# Mutations in a minibinder against a bacterial SWIM-type domain-containing protein

The starting design is a helical minibinder of 69 residues that has no reliably modelled placement on its target, a bacterial SWIM-type domain-containing protein (possibly a single domain of it). All structures and binding outcomes here come from computational prediction, and none from experiment.

Target sequence: MPLENDATIAAELKSLGYRNIAAFDEEATGGEAWAYYENSQIENAVVYRNKISGRVGNFFEKYDVRLTLHGQEISSTCTCGSGQHICRHAITLLYGWVNDAADFVNLEDVLIDIAKLDKAHLLNIVANIIQQQPHMADIFLARKKLDWDEIDPEPFP

Starting design: NSLNKITDADYAELERLLKEAFKTKSELEIKQVAMNYLMKIRKKGTRKAFVRIFKYGERLINDYLARKQ

A model of the two together, with the target as the first chain:
């Protein structure tokens, strides 16, 4: 489905263009993120509503990046630990979005496919995720953090 | 356009460079050999084609490092 016709993707993501990101890159890093983008890859690129995520890096380093657009504001997290509000890896993910949006998997499509599985298969998937990333069990184990009725099925309200 | 795209020859050259580097170079130097070549060819094709050959190089290096252990 062409990006402009996918109603599940937030308008503020669809409206971003190269010039928007390049201007932001120049202000934030003096254009450093473009050079990084050209010499790196983005793995596991995902778009979900107003959010994009992926693993950004090269042979020497890889960082998990998550970005959320709230109107004109961008918030991000990156495992690089740079302390910058938006680091060059986050800007690299934005370049990936505006240049190569078709490479991003729409999480809505994945969820539609997963919804076809029965409960036993879904539980096996959750078990495998927790085995690979044990910290994810915190969602289920901490009583004050685990409230099934309060868990927002949309991860970013 | 054969002049402006990433081809089987580029995959073969990356593999050749890496196999030569595996004989004598450290892990860091091997990664640098791969990066230098990939940077040289990064604009020959689409970014998608570049990422595919990048992943190929990564697989070759990872396979080598696994066998070394």
């Amino acid at each position: 489905m062409p990006l402009e016709n996918d109603a599940t993707i937030a308008a503020e993501l669809k409206s971003l263009g190269y010039r928007n990101i390049a201007a932001f890159d120049e202000e934030a890093t003096g254009g450093e993120a473009w050079a990084y983008y050209e010499n790196s890859q983005i793995e596991n690129a995902v778009v979900y509503r107003n959010k994009i995520s992926g693993r950004v890096g090269n042979f020497f380093e890889k960082y998990d990046v998550r970005l959320t657009l709230h109107g004109q504001e961008i918030s991000s997290t990156c495992t690089c630990g740079s302390g910058q509000h938006i680091c060059r890896h986050a800007i690299t993910l934005l370049y990936g979005w505006v240049n190569d949006a078709a490479d991003f998997v729409n999480l809505e499509d994945v969820l539609i496919d997963i919804a076809k599985l029965d409960k036993a298969h879904l539980l096996n998937i959750v078990a495998n995720i927790i085995q690979q990333q044990p910290h994810m069990a915190d969602i289920f184990l901490a009583r004050k953090k685990l409230d099934w009725d309060e868990i927002d099925p949309e991860p970013f309200p | 356009n054969s002049l402006n795209k990433i081809t089987d020859a580029d995959y073969a050259e990356l593999e050749r460079l890496l196999k030569e580097a595996f004989k004598t170079k450290s892990e860091l130097e091997i990664k640098q050999v791969a990066m230098n070549y990939l940077m040289k060819i990064r604009k020959k094709g689409t970014r998608k084609a570049f990422v595919r050959i990048f992943k190929y190089g990564e697989r070759l290096i990872n396979d080598y490092l696994a066998r070394k252990q």

Each variant is made from, and compared with, the working design, meaning the best one so far. All mutations are in the binder.

## The middle of binder helix 3

F50Y adds a hydroxyl to a helix 3 ring whose contacts cannot be assigned in the starting design. Computed binding is essentially unchanged. The variant also lacks a dependable placement, and F50 stays.

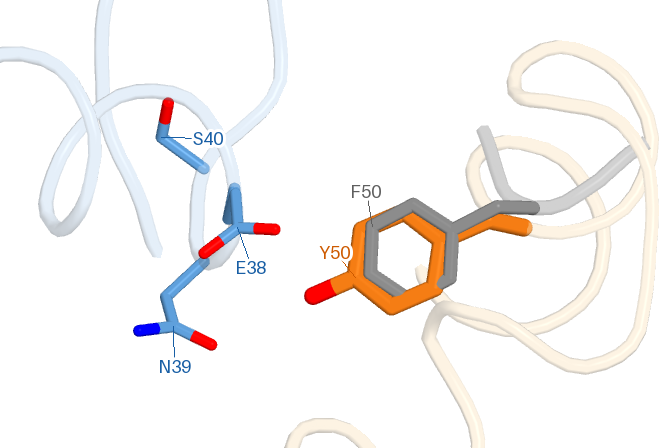
F50Y near target E38, N39 and S40, with the old side chain gray, the new one orange and target residues blue. Dashes in these pictures mark polar contacts in a single prediction; the text goes by what most predictions agree on, which may be fewer bonds.

F54M replaces a ring one turn further along, likewise without assignable contacts. Computed binding goes up, and this variant becomes the working design. The binder now takes a defined position, with M54 against target N58 and F59. Flexible methionine may fit this surface more easily than a rigid ring.

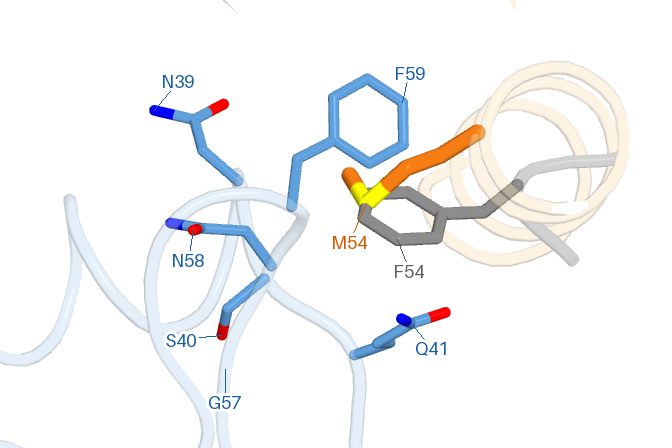
F54M with target N39, S40, Q41, G57, N58 and F59.

## Binder helix 2 at target F59

A34I enlarges a helix 2 residue that rests against the loop residue F59 of the target. Computed binding goes down, and the model no longer places the binder with confidence. The branched side chain probably crowds a spot where a methyl group fits, so A34 is kept.

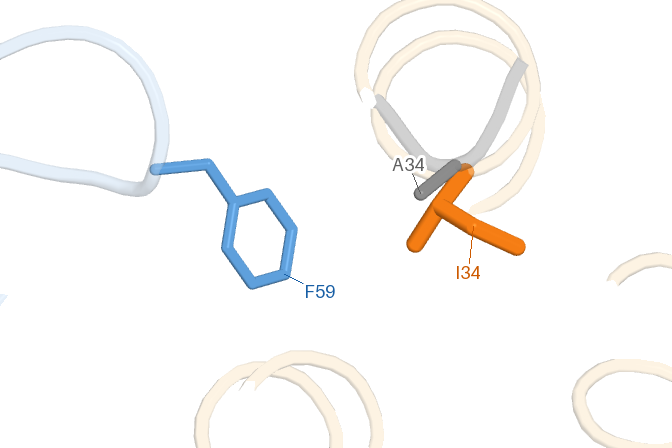
A34I beside target F59.

## Binder helix 3 along the target's polar surface

R47S shortens an arginine that hydrogen-bonds to the backbone of target Y37 and S40, lies against Y37 and forms a salt bridge with D100. Computed binding falls sharply. The docked arrangement becomes uncertain, probably because serine has neither the reach nor the charge to replace these interactions. R47 stays.

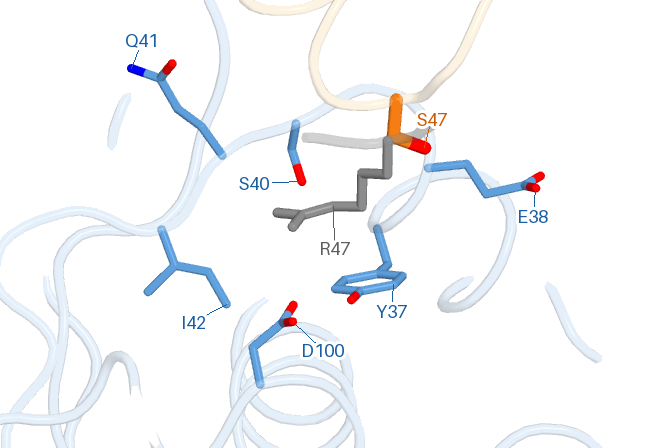
R47S with target Y37, E38, S40, Q41, I42 and D100.

A49S adds a hydroxyl at a position with no persistent target contact. Computed binding holds about level. Serine finds no lasting partner either, which would explain the indifference, and the mutation is not adopted.

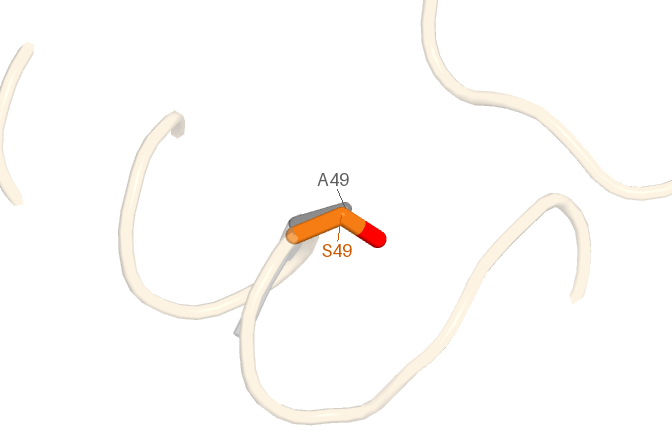
A49S, with no target residue near enough to draw.

K48N replaces a lysine that forms salt bridges with target D100 and D103. The result is a drop in computed binding, and K48 is retained. The variant has no well-defined position on the target; short, neutral asparagine is presumably a poor match for the acidic pair.

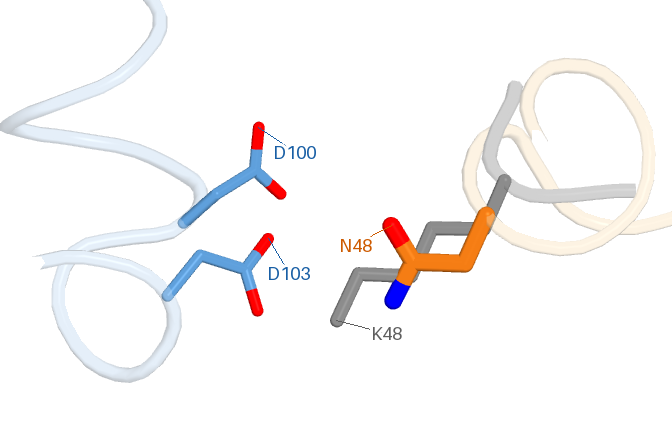
K48N with target D100 and D103.

V51I extends a side chain that leans on Q41, in a target strand. Computed binding hardly moves. I51 still meets Q41, while binder K31 loses its hydrogen bond to the target F59 backbone and M54 loses contact with N58. The extra carbon seems tolerated without net benefit, so V51 remains.

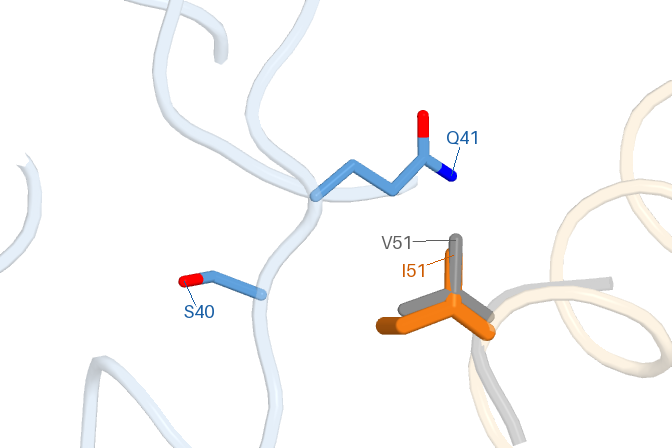
V51I with target S40 and Q41.

R47N puts an amide in place of the arginine that reaches target Y37, S40 and D100. Computed binding goes down steeply, and no reliable placement survives. Asparagine can donate hydrogen bonds, but it is uncharged and probably too short to reach the same partners. The mutation is dropped.

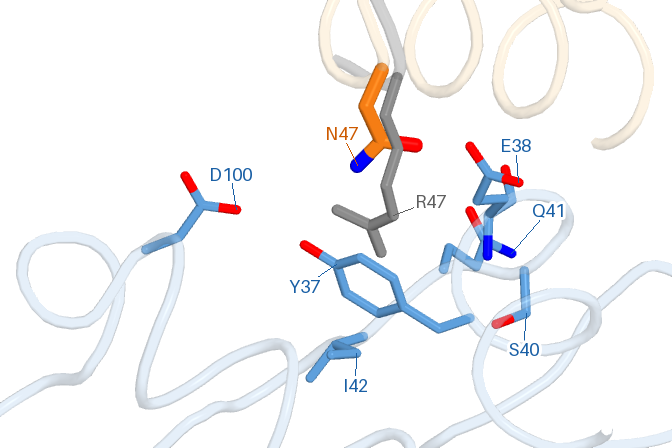
R47N overlaid on the working design's pose, with target Y37, E38, S40, Q41, I42 and D100.

R47V exchanges that arginine, with its backbone hydrogen bonds and salt bridge, for a small hydrophobic residue. A large loss of computed binding follows, with the binder's position again unresolved. The similar results for serine, asparagine and valine suggest that the site needs arginine's length and charged, hydrogen-bonding tip. R47 is kept.

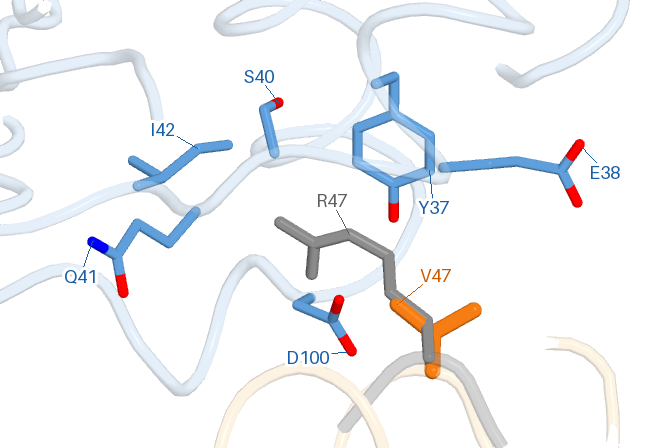
R47V overlaid on the working design's pose, with target Y37, E38, S40, Q41, I42 and D100.

E58Q neutralizes a glutamate that hydrogen-bonds to target Q41, touches F59 and forms a salt bridge with K62, while lying close to the like-charged E43. Computed binding goes down, and the placement becomes unreliable. Attraction to K62 apparently outweighs any repulsion from E43, and E58 stays.

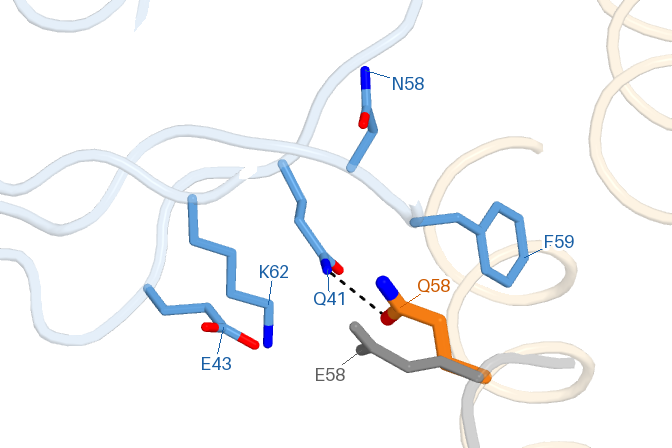
E58Q with target Q41, E43, N58, F59 and K62.

K48V puts a branched hydrocarbon where lysine pairs with target D100 and D103. This lowers computed binding and leaves the docking uncertain. As with asparagine, the missing positive charge is the likely cause, and the variant is set aside.

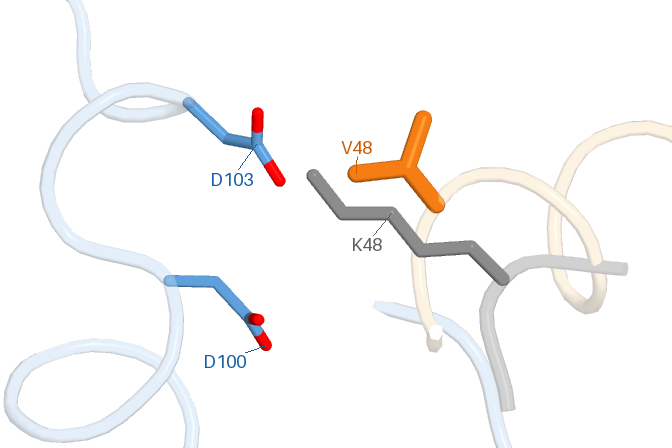
K48V with target D100 and D103.

K48R changes the basic group facing the same aspartates, D100 and D103. Computed binding stays about the same. Arginine keeps both salt bridges, although binder K31 loses its hydrogen bond to the target F59 backbone. Either positive side chain appears to serve, and the working design keeps lysine.

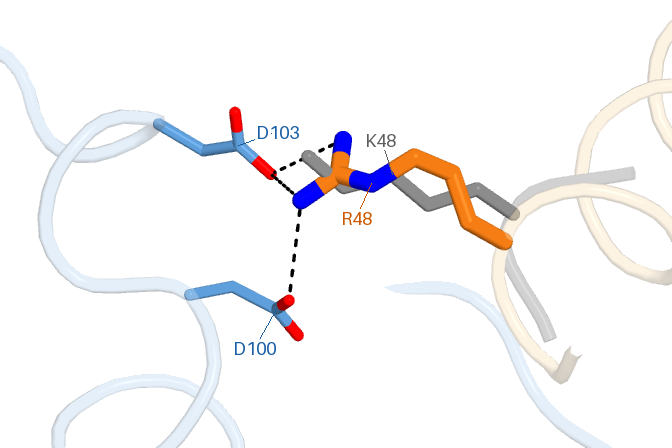
K48R with target D100 and D103.

## Binder helices 1 and 2

K43P introduces proline late in helix 2, where lysine has no lasting contact with the target. Computed binding goes up substantially, making this the working design. P43 has no lasting target contact either, so direct interactions do not explain the gain. Proline might shape the turn toward helix 3, but that is conjecture.

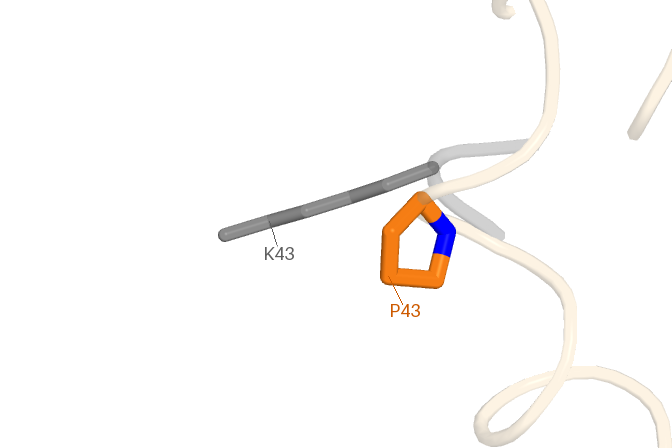
K43P, with no target residue near enough to draw.

K19D reverses the charge of a helix 1 residue that makes no regular contact with the target. Computed binding drops heavily, the binder loses its defined placement, and K19 is retained. Interface contacts offer no explanation. Aspartate may destabilize the helix or make the binder's overall charge less suited to an acidic target surface.

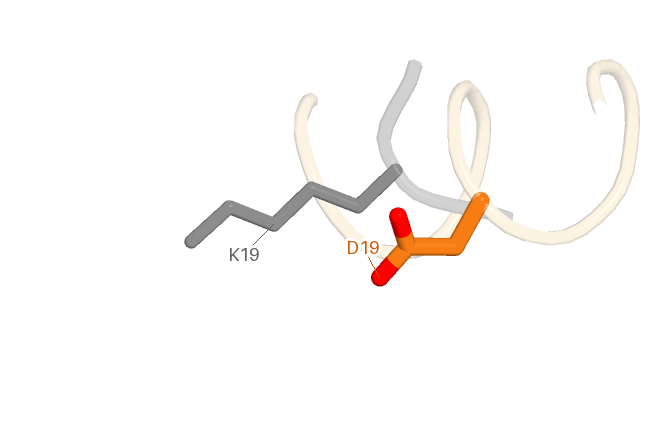
K19D overlaid on the working design's pose, with no target residue near enough to draw.

L38V shortens a helix 2 side chain that lies against target F59. Computed binding rises by a large margin, and the variant becomes the working design. V38 still touches F59, so the identity of its partner does not account for the gain. The smaller side chain may let the ring settle more snugly against the helix.

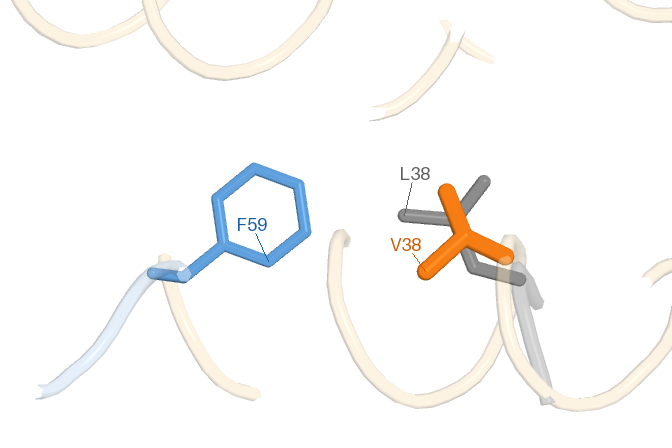
L38V beside target F59.

## The target's D100 and D103 patch

K48L, made with P43 and V38 in place, substitutes leucine for the lysine paired with target D100 and D103. Computed binding goes down. L48 holds no stable target contact, and binder R47 picks up a salt bridge to D100 that the working design by now lacks. This apparently cannot make up for the lost lysine, so K48 stays.

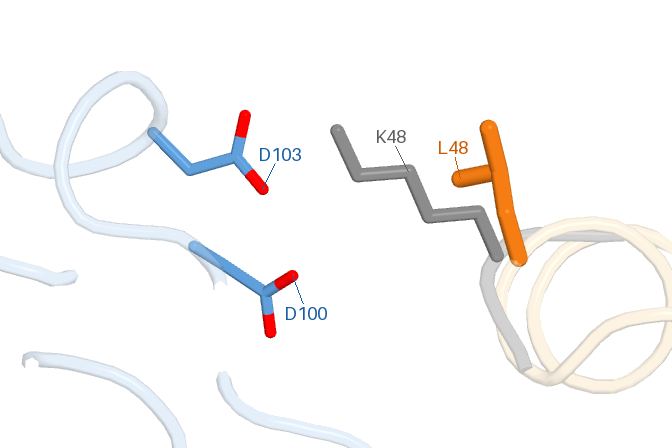
K48L with target D100 and D103.

## The assembled interface

The best design overall carries F54M, K43P and L38V. Its computed binding is far above that of the start, and its interface is modelled with confidence.

Final design: NSLNKITDADYAELERLLKEAFKTKSELEIKQVAMNYVMKIRPKGTRKAFVRIMKYGERLINDYLARKQ

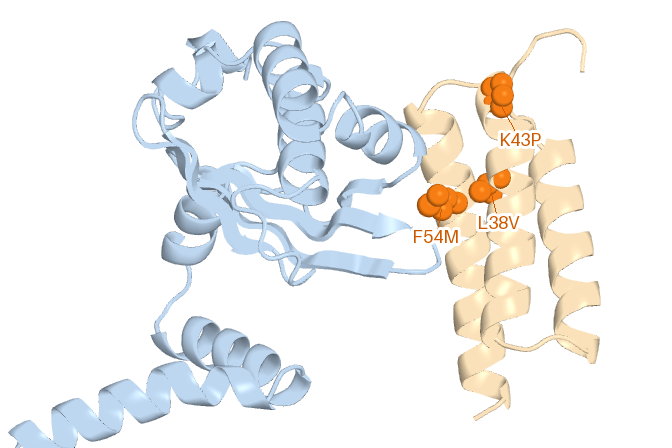
The whole final complex, with the target pale blue, the binder pale orange and the side chains that differ from the start as orange spheres.

The predictions favor close, largely hydrophobic packing around the target's F59 and F60 loop. Binder K31, A34, M35, V38, M54, E58 and I61 surround F59, while L28, K31, Q32 and M35 meet F60. Modest size appears to matter here: alanine is preferred to isoleucine at 34, valine to leucine at 38, and methionine to phenylalanine at 54. Nearby, binder M39 and F50 rest on target N39, and V51, M54 and K55 on Q41, with isoleucine also tolerated at 51.

Around this packing, the predictions favor long side chains with complementary charges. Position 47 calls for arginine, which reaches the backbone of target Y37 and S40. Position 48 needs lysine or arginine for D100 and D103, and position 58 glutamate for K62 and Q41. Binder R42 also pairs with target E38, although it is never varied. Away from the contacts, proline is favored at 43 for reasons that remain uncertain. The changes to avoid, on these predictions, are added bulk at 34, neutral replacements at 47, 48 or 58, and aspartate at 19.